Mutations in a nanobody designed against CopR

A tryptophan in a loop near the end of the chain was the most distinctive residue of the site, which also took in hydrophobic strand and helix surfaces and several charged side chains. The target was the transcriptional activator protein CopR from Burkholderiales, possibly a single domain of it.

Target sequence: MHILLAEDDPALAESTARALRSQGWVVDHTPRGEPVPTSVKTDPYDLLILDIGLIGIDGFETLRRVREQGSTLPVLMLTARDAIEDRVHGLEMGADDYLVKRSRWPS

Starting nanobody sequence: EVQLVESGGGLVQPGGSLRLSCAASGGIPIIVGMGWFRQAPGKEREFVAAIRTILDETAYADSVKGRFTISADNSKNTAYLQMNSLKPEDTAVYYCAKFLGYLPGDWGQGTLVTVSS

Backbone model:
């Protein structure tokens, strides 16, 4: 599986990429949203993992651009917060799943 | 659309073990966040265990810590709940859930676990 990871926090990007690569997956990383639509269009990715809080264009705008070019690439959004409106907004923009970076599990 | 299928429930004596499976299909091609809830007759559905494979995080209800272990195999798109040292109070329908954030979103149909002599 070939994954594009868009995450501007170097420590989180490194730990996330390491966990994914330990599964035998290929992970390309960008700290910015701007190159993502082009990368998705030109390379055969299986999954986009996309931080909402990217510097420059944020994850929502990045997702909008990816979907606007007709891509159906599965998208997992990363967020630092678990706000209902952020989850609804991500799904309305065409995200497929949603992950809170520092989760607080039930109980 | 995500579909979740639980299996592995059954009748077991106190002190016994069972392993529940939850196979996921549809959605993104990895298990991001999955968990188990249970509902005993006449009681509210309660949290049992959860896992996030990307972040290598697990959580357990106090009542099952040390006895239950949650794991996942992304090559099979399946989460597991190993239940050891089972007690009669563990009797319930066990539901697999896919989390959206840390709130349960999609649910399986449930698998019955009965712990009885």
């Amino acid at each position: 599986m070939h994954i594009l990871l868009a995450e501007d926090d170097p420590a989180l990007a490194e730990s996330t990429a390491r966990a994914l690569r330990s599964q035998g997956w290929v992970v390309d990383h960008t700290p910015r949203g701007e190159p993502v639509p082009t990368s998705v269009k030109t390379d055969p990715y299986d999954l986009l993992i996309l931080d909402i809080g990217l510097i420059g264009i944020d994850g929502f705008e990045t997702l909008r651009r990816v979907r606007e070019q007709g891509s159906t690439l599965p998208v997992l959004m990363l967020t630092a917060r678990d706000a209902i409106e952020d989850r609804v907004h991500g799904l309305e923009m065409g995200a497929d799943d949603y992950l809170v970076k520092r989760s607080r599990w039930p109980s | 659309e995500v579909q979740l299928v639980e299996s592995g429930g059954g009748l077991v004596q106190p002190g016994g073990s069972l392993r529940l499976s939850c196979a996921a299909s549809g959605g993104i091609p990895i298990i991001v966040g999955m968990g188990w809830f249970r509902q005993a007759p006449g009681k509210e559905r309660e949290f049992v265990a959860a896992i996030r494979t990307i972040l290598d995080e697990t959580a357990y209800a106090d009542s099952v810590k040390g006895r239950f272990t949650i794991s996942a195999d992304n090559s099979k798109n399946t989460a597991y709940l190993q239940m050891n040292s089972l007690k009669p109070e563990d009797t319930a329908v066990y539901y697999c859930a896919k989390f959206l954030g840390y709130l349960p979103g999609d649910w399986g149909q449930g698998t019955l676990v009965t712990v009885s002599s």

All structures and binding effects described here were computed, not measured. Numbering ran sequentially along each chain, without an antibody scheme. Each step mutated the parent, meaning the best design up to that point.

In step 1, R52->Q in the binder's CDR2 loop was predicted to strengthen binding. The starting design could not be placed reliably on the target, whereas Q52 settled against target L99 and W105. A shorter, neutral side chain probably suited these hydrophobic neighbours better than arginine did. The variant became the parent.

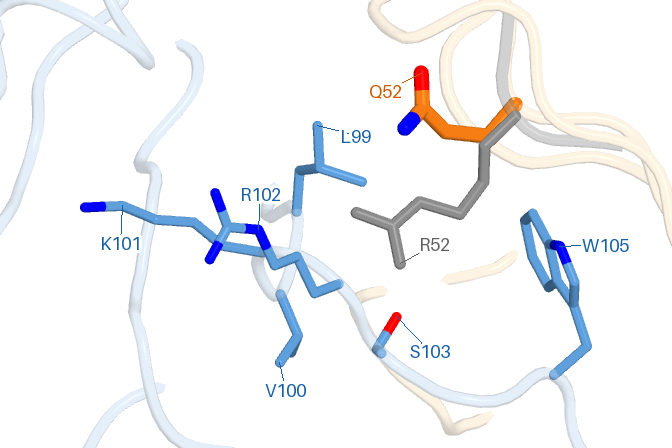
R52->Q with target L99, K101 and W105, showing the old side chain in gray, the new one in orange and target residues in blue. The close-ups each come from a single predicted structure, whose polar contacts are dashed; some don't hold up in repeat predictions, and the text doesn't count them.

The A59->I variant of step 2 was dropped, with weaker predicted binding. Both side chains at this CDR2 position touched target W105, but binder Y102 lost its contacts with target S103 and W105. The branched isoleucine may have disturbed the way neighbouring binder residues fitted around the tryptophan.

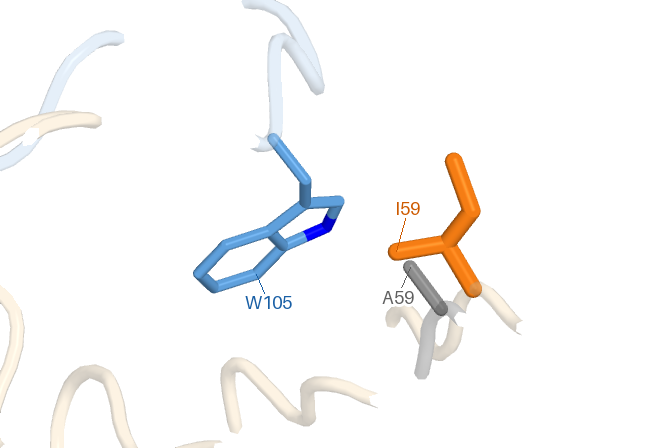
A59->I beside target W105.

With the parent as the baseline, I28->G and L100->P in step 3 sharply lowered predicted affinity. I28 in CDR1 had rested on target L47, P74, D96 and D97, and L100 in CDR3 on target R87, L91, D97 and Y98. The variant had no dependable bound structure. Glycine removed a packing side chain and proline restricted the backbone, and either could have been responsible.

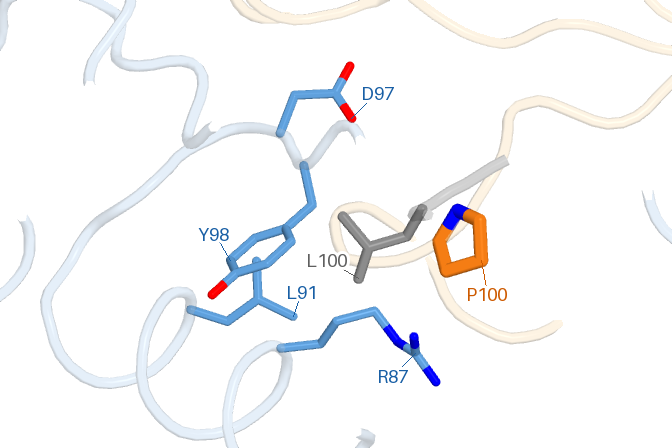
L100->P laid onto the parent's pose, with target R87, L91, D97 and Y98.

Step 4 tried I28->L with L103->E; binding held about steady in the model, and the parent was retained. L28 kept the isoleucine's partners and added target L76, as suited a conservative exchange. In CDR3, L103 had leaned on target R87, which E103 only grazed despite its complementary charge. Elsewhere, new hydrogen bonds to target R87 and R102 may have offset packing lost at target D97 and Y98.

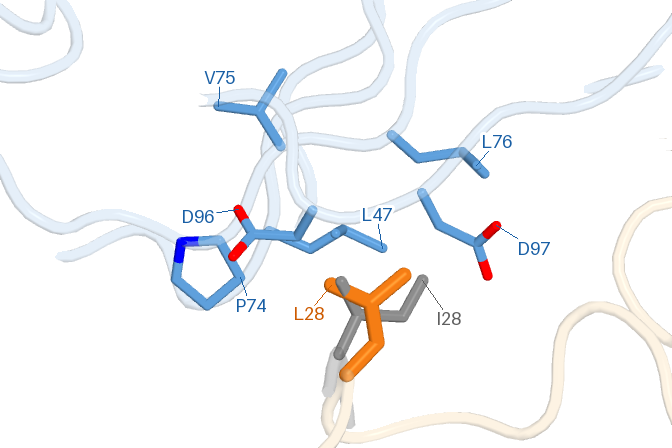
I28->L among target L47, P74, L76, D96 and D97.

In step 5, the modelled complex suggested that L55->F with Y102->D tightened binding. L55 in CDR2 had only brushed target T16, while the larger F55 lay against target T16, L78, L99 and K101. Y102 in CDR3 had contacted target D82, S103, R104 and W105. D102 packed against target V100, S103 and R104, hydrogen-bonded to the R104 backbone, and used its own backbone to bond to target D82. Better hydrophobic filling and the new hydrogen bonds were both plausible causes, and both mutations were carried forward.

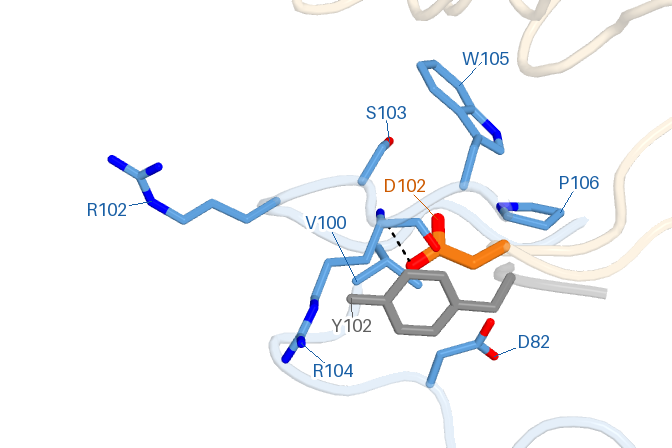
Y102->D with target D82, V100, S103, R104 and W105.

In step 6, E57->L and L103->P were predicted to weaken binding greatly. E57 in CDR2 had hydrogen-bonded to target S103 and lain against target W105, while L103 had touched target R87. No reliable placement emerged for the variant. A leucine side chain could not supply that hydrogen bond, and proline may have distorted CDR3, but the two effects were not separated.

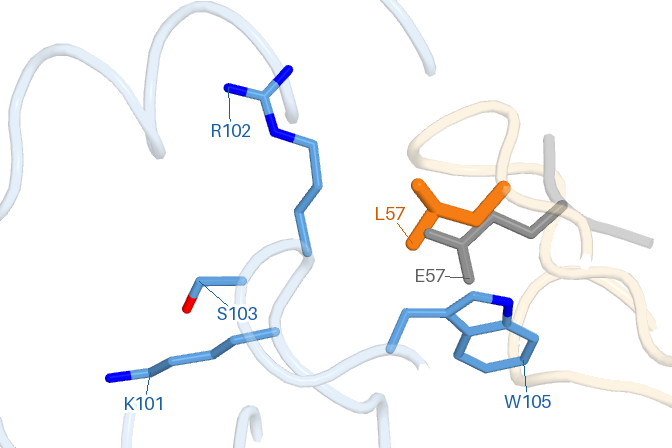
E57->L near target K101, R102, S103 and W105.

The I30->W variant of step 7 was discarded, as its computed binding was far worse. The tryptophan in CDR1 met the same target residues as the isoleucine, M1, W25 and L47, but binder I28 came away from target L47, P74 and L76. The large ring apparently displaced its neighbour. Gains elsewhere, including a salt bridge from binder D102 to target R87, did not compensate.

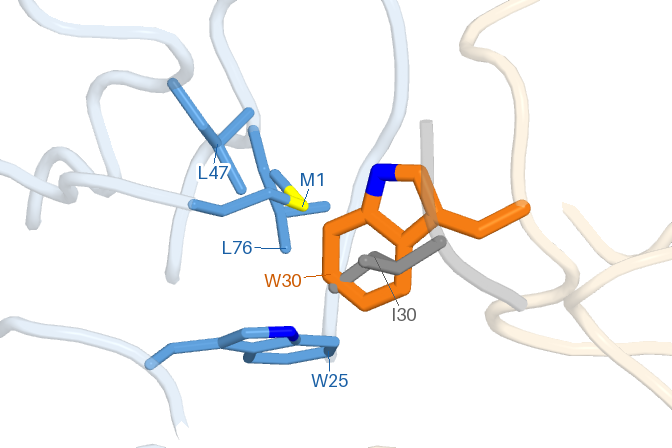
I30->W with target M1, W25, L47 and L76.

Relative to the parent, P29->G and L103->G in step 8 kept predicted affinity near baseline and were not adopted. P29 in CDR1 had touched target M1 and P74, and L103 had touched target R87; neither glycine made a lasting contact. Other CDR1 packing thinned, while binder I54, F55 and F99 reached target I49, L12 and P106, respectively. The two side chains seemed dispensable, perhaps because the contacts redistributed.

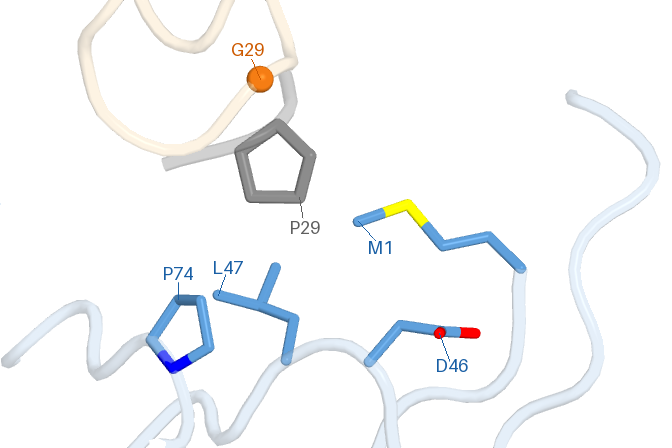
P29->G near target M1, D46, L47 and P74.

Step 9 tried A50->L, K98->L and D102->S; modelled binding fell steeply, and the variant found no convincing position on the target. In the parent, A50 in CDR2 sat against target W105, K98 in CDR3 formed a salt bridge with target D97, and D102 bonded to target D82 and R104. Crowding of the tryptophan, loss of the charge pair and altered polar contacts could each have contributed.

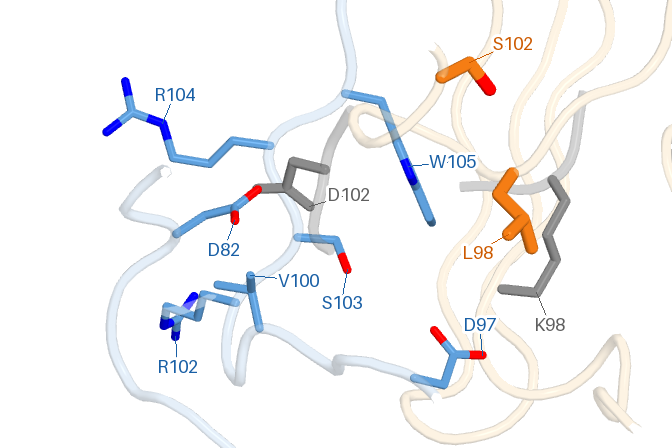
D102->S and K98->L laid onto the parent's pose, with target D82, D97, S103 and R104.

The model for step 10 suggested that I51->V with L100->F made little difference to binding, so the parent stood. Isoleucine and valine alike only skimmed target W105 from CDR2. F100 kept the leucine's packing against target R87 and D97, lost target Y98, and gained a backbone hydrogen bond to R87. An aromatic ring appeared tolerable in this setting, without evident advantage.

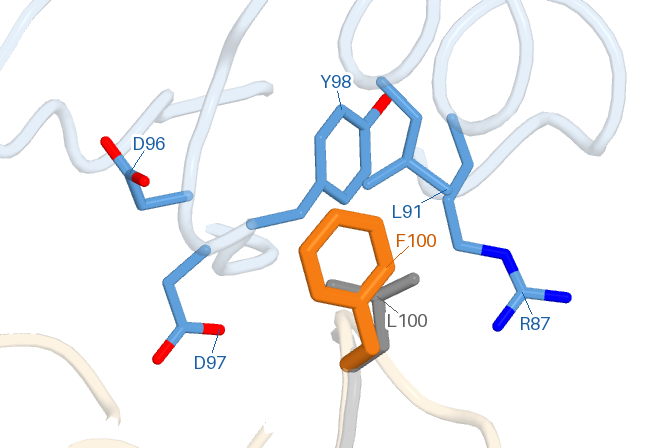
L100->F with target R87, L91, D97 and Y98.

In step 11, G101->N and D102->Y were predicted to weaken binding severely. G101 in CDR3 had made a backbone-to-backbone hydrogen bond with target Y98, whereas N101 merely rested against target Y98 and V100. Y102 bonded to the backbone of target R102 in place of the aspartate's bonds to target D82 and R104. Glycine may have allowed the two backbones to approach closely, although the return to tyrosine could also have been costly.

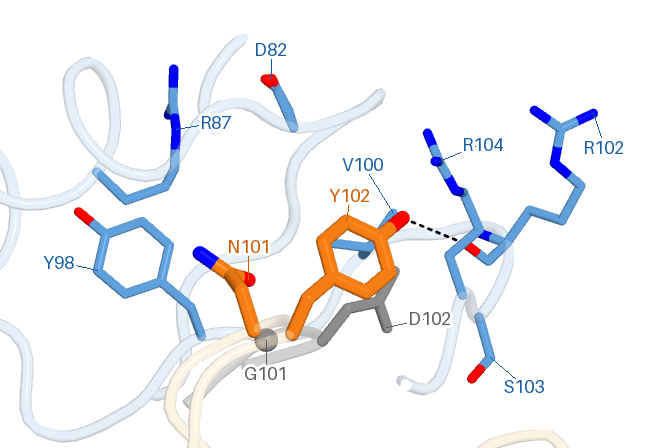
G101->N and D102->Y with target D82, Y98, V100, R102 and R104.

The step 12 variant, F55->L with D102->G, was set aside with poorer predicted binding. L55 still reached target L99 and K101 but gave up target T16 and L78. G102 retained only the backbone hydrogen bond to target D82. Both smaller residues covered less of the target, which probably explained the decline, though their shares were unknown.

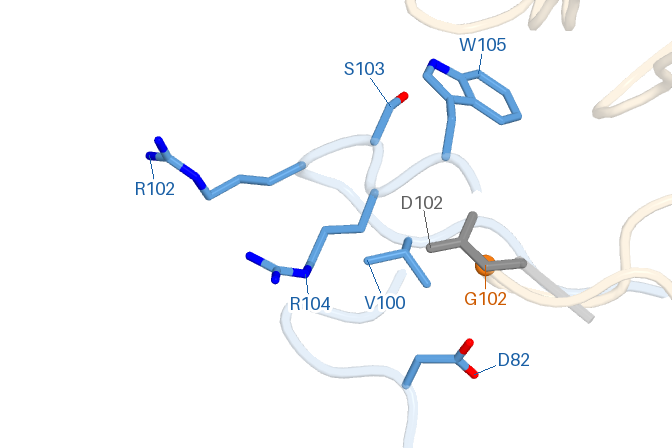
D102->G with target D82, V100, S103 and R104.

Against the parent, Q52->R and L100->F in step 13 lowered computed affinity by a wide margin. R52 touched target L99 and W105 as glutamine had, while F100 held target D97 but lost target R87 and Y98. CDR1 contacts shifted too, with P29 leaving target P74 and I30 leaving target M1 and W25. Arginine was the likelier cause, since replacing it alone had helped in step 1 and F100 had been tolerated in step 10.

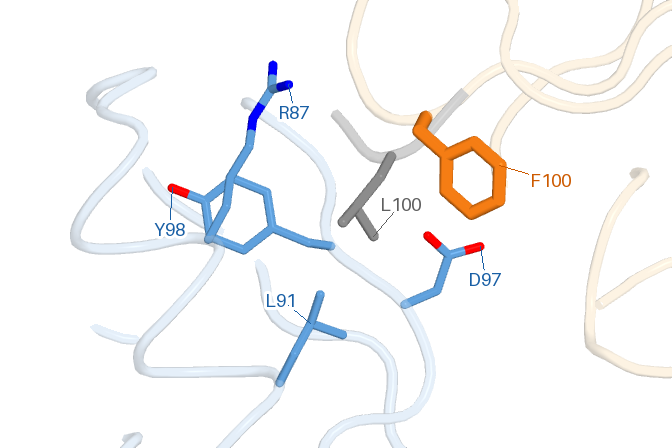
L100->F beside target R87, L91, D97 and Y98.

Step 14 tried T53->W in CDR2; predicted binding stayed roughly level, and the parent was unchanged. The threonine had scarcely reached target Q23, whereas the tryptophan spread over target A19, L20, Q23 and W25. Binder F55 traded target T16 for L12 and V100, and CDR1 lost contacts with target L76 and D97. Those losses may have cancelled the benefit of the broader ring.

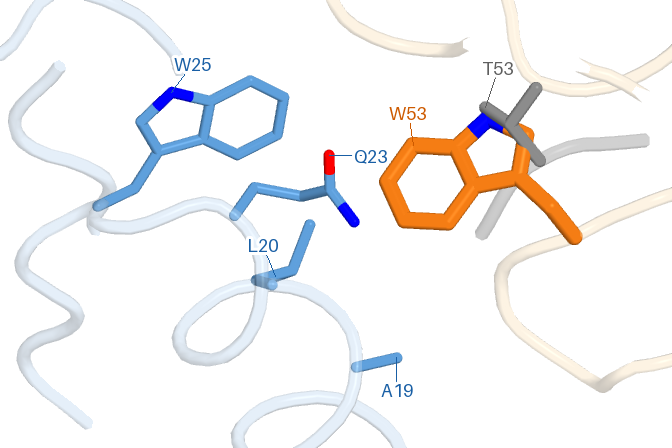
T53->W with target A19, L20, Q23 and W25.

In step 15, the modelled complex indicated that I51->W loosened binding. I51 had made only glancing contact with target W105, and W51 had no consistent target partner. Binder V32 and L100 both lost target D97, and F55 exchanged target T16 for V100. The position's own contacts did not explain the result, so an indirect effect of its bulk was possible.

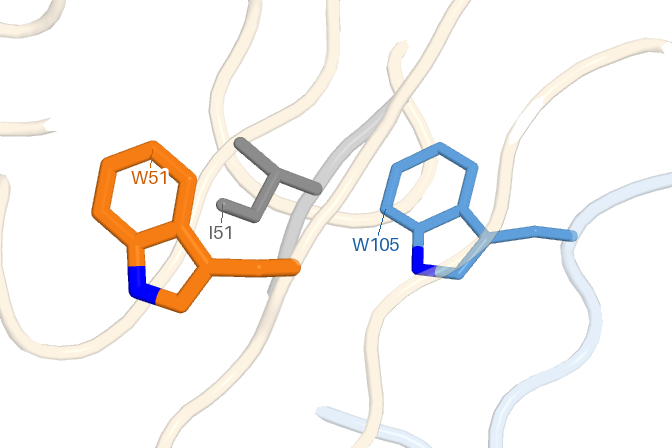
I51->W near target W105.

In step 16, G33->A, T53->W and E57->Q were together predicted to strengthen binding, and all were kept. A33 in CDR1 lightly touched target L99, where glycine had made no stable contact, and W53 covered target L20, Q23 and W25. Q57 preserved the glutamate's hydrogen bond to target S103 and its contact with W105, adding bonds to the target backbone at K101 and S103 and packing against target R102. Because T53->W alone had been neutral, the gain probably required at least one of the other mutations.

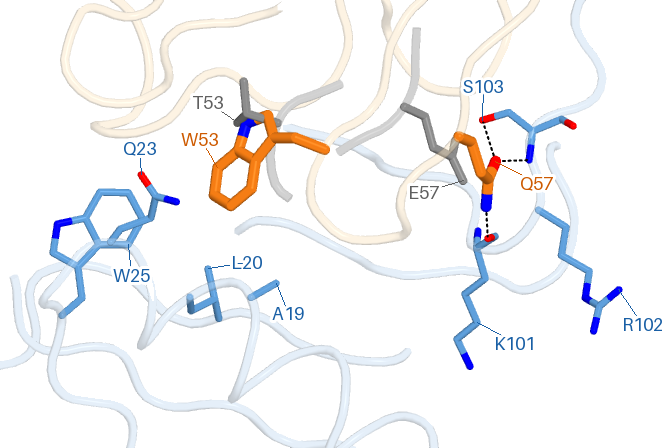
E57->Q and T53->W with target L20, Q23, W25, K101, R102 and S103.

The step 16 variant was the best design overall, carrying G33->A, R52->Q, T53->W, L55->F, E57->Q and Y102->D. Its predicted binding was far better than that of the starting design, although the interface was modelled with only moderate confidence.

Final sequence: EVQLVESGGGLVQPGGSLRLSCAASGGIPIIVAMGWFRQAPGKEREFVAAIQWIFDQTAYADSVKGRFTISADNSKNTAYLQMNSLKPEDTAVYYCAKFLGDLPGDWGQGTLVTVSS

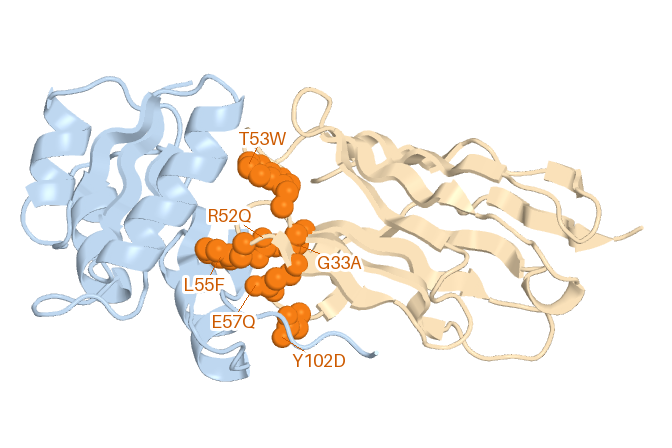
The final complex, with the target in pale blue, the binder in pale orange and side chains that differ from the start as orange spheres.

The predictions favored a binder that surrounded target W105 with A50, Q52, Q57, A59, framework F47 and CDR3 F99. Single mutations supported glutamine over arginine at binder position 52 and alanine over isoleucine at 59. The target's hydrophobic surface was served by aliphatic side chains at binder positions 28 and 30 and an aromatic ring at 55, with tryptophan accommodated at 53. The favored polar contacts came from binder K98 pairing with target D97, G101 bonding to the backbone of target Y98, and Q57 and D102 bonding to the target's terminal loop. The preferences at 55 and these polar positions rested on combined mutations.

The predictions tolerated glycine at binder positions 29 and 103 but disfavored tryptophan at 30 or 51. They also argued against the combinations that put proline at 100 or 103, or removed the salt bridge and hydrogen bonds. Added bulk was best avoided wherever it cost neighbouring residues their contacts.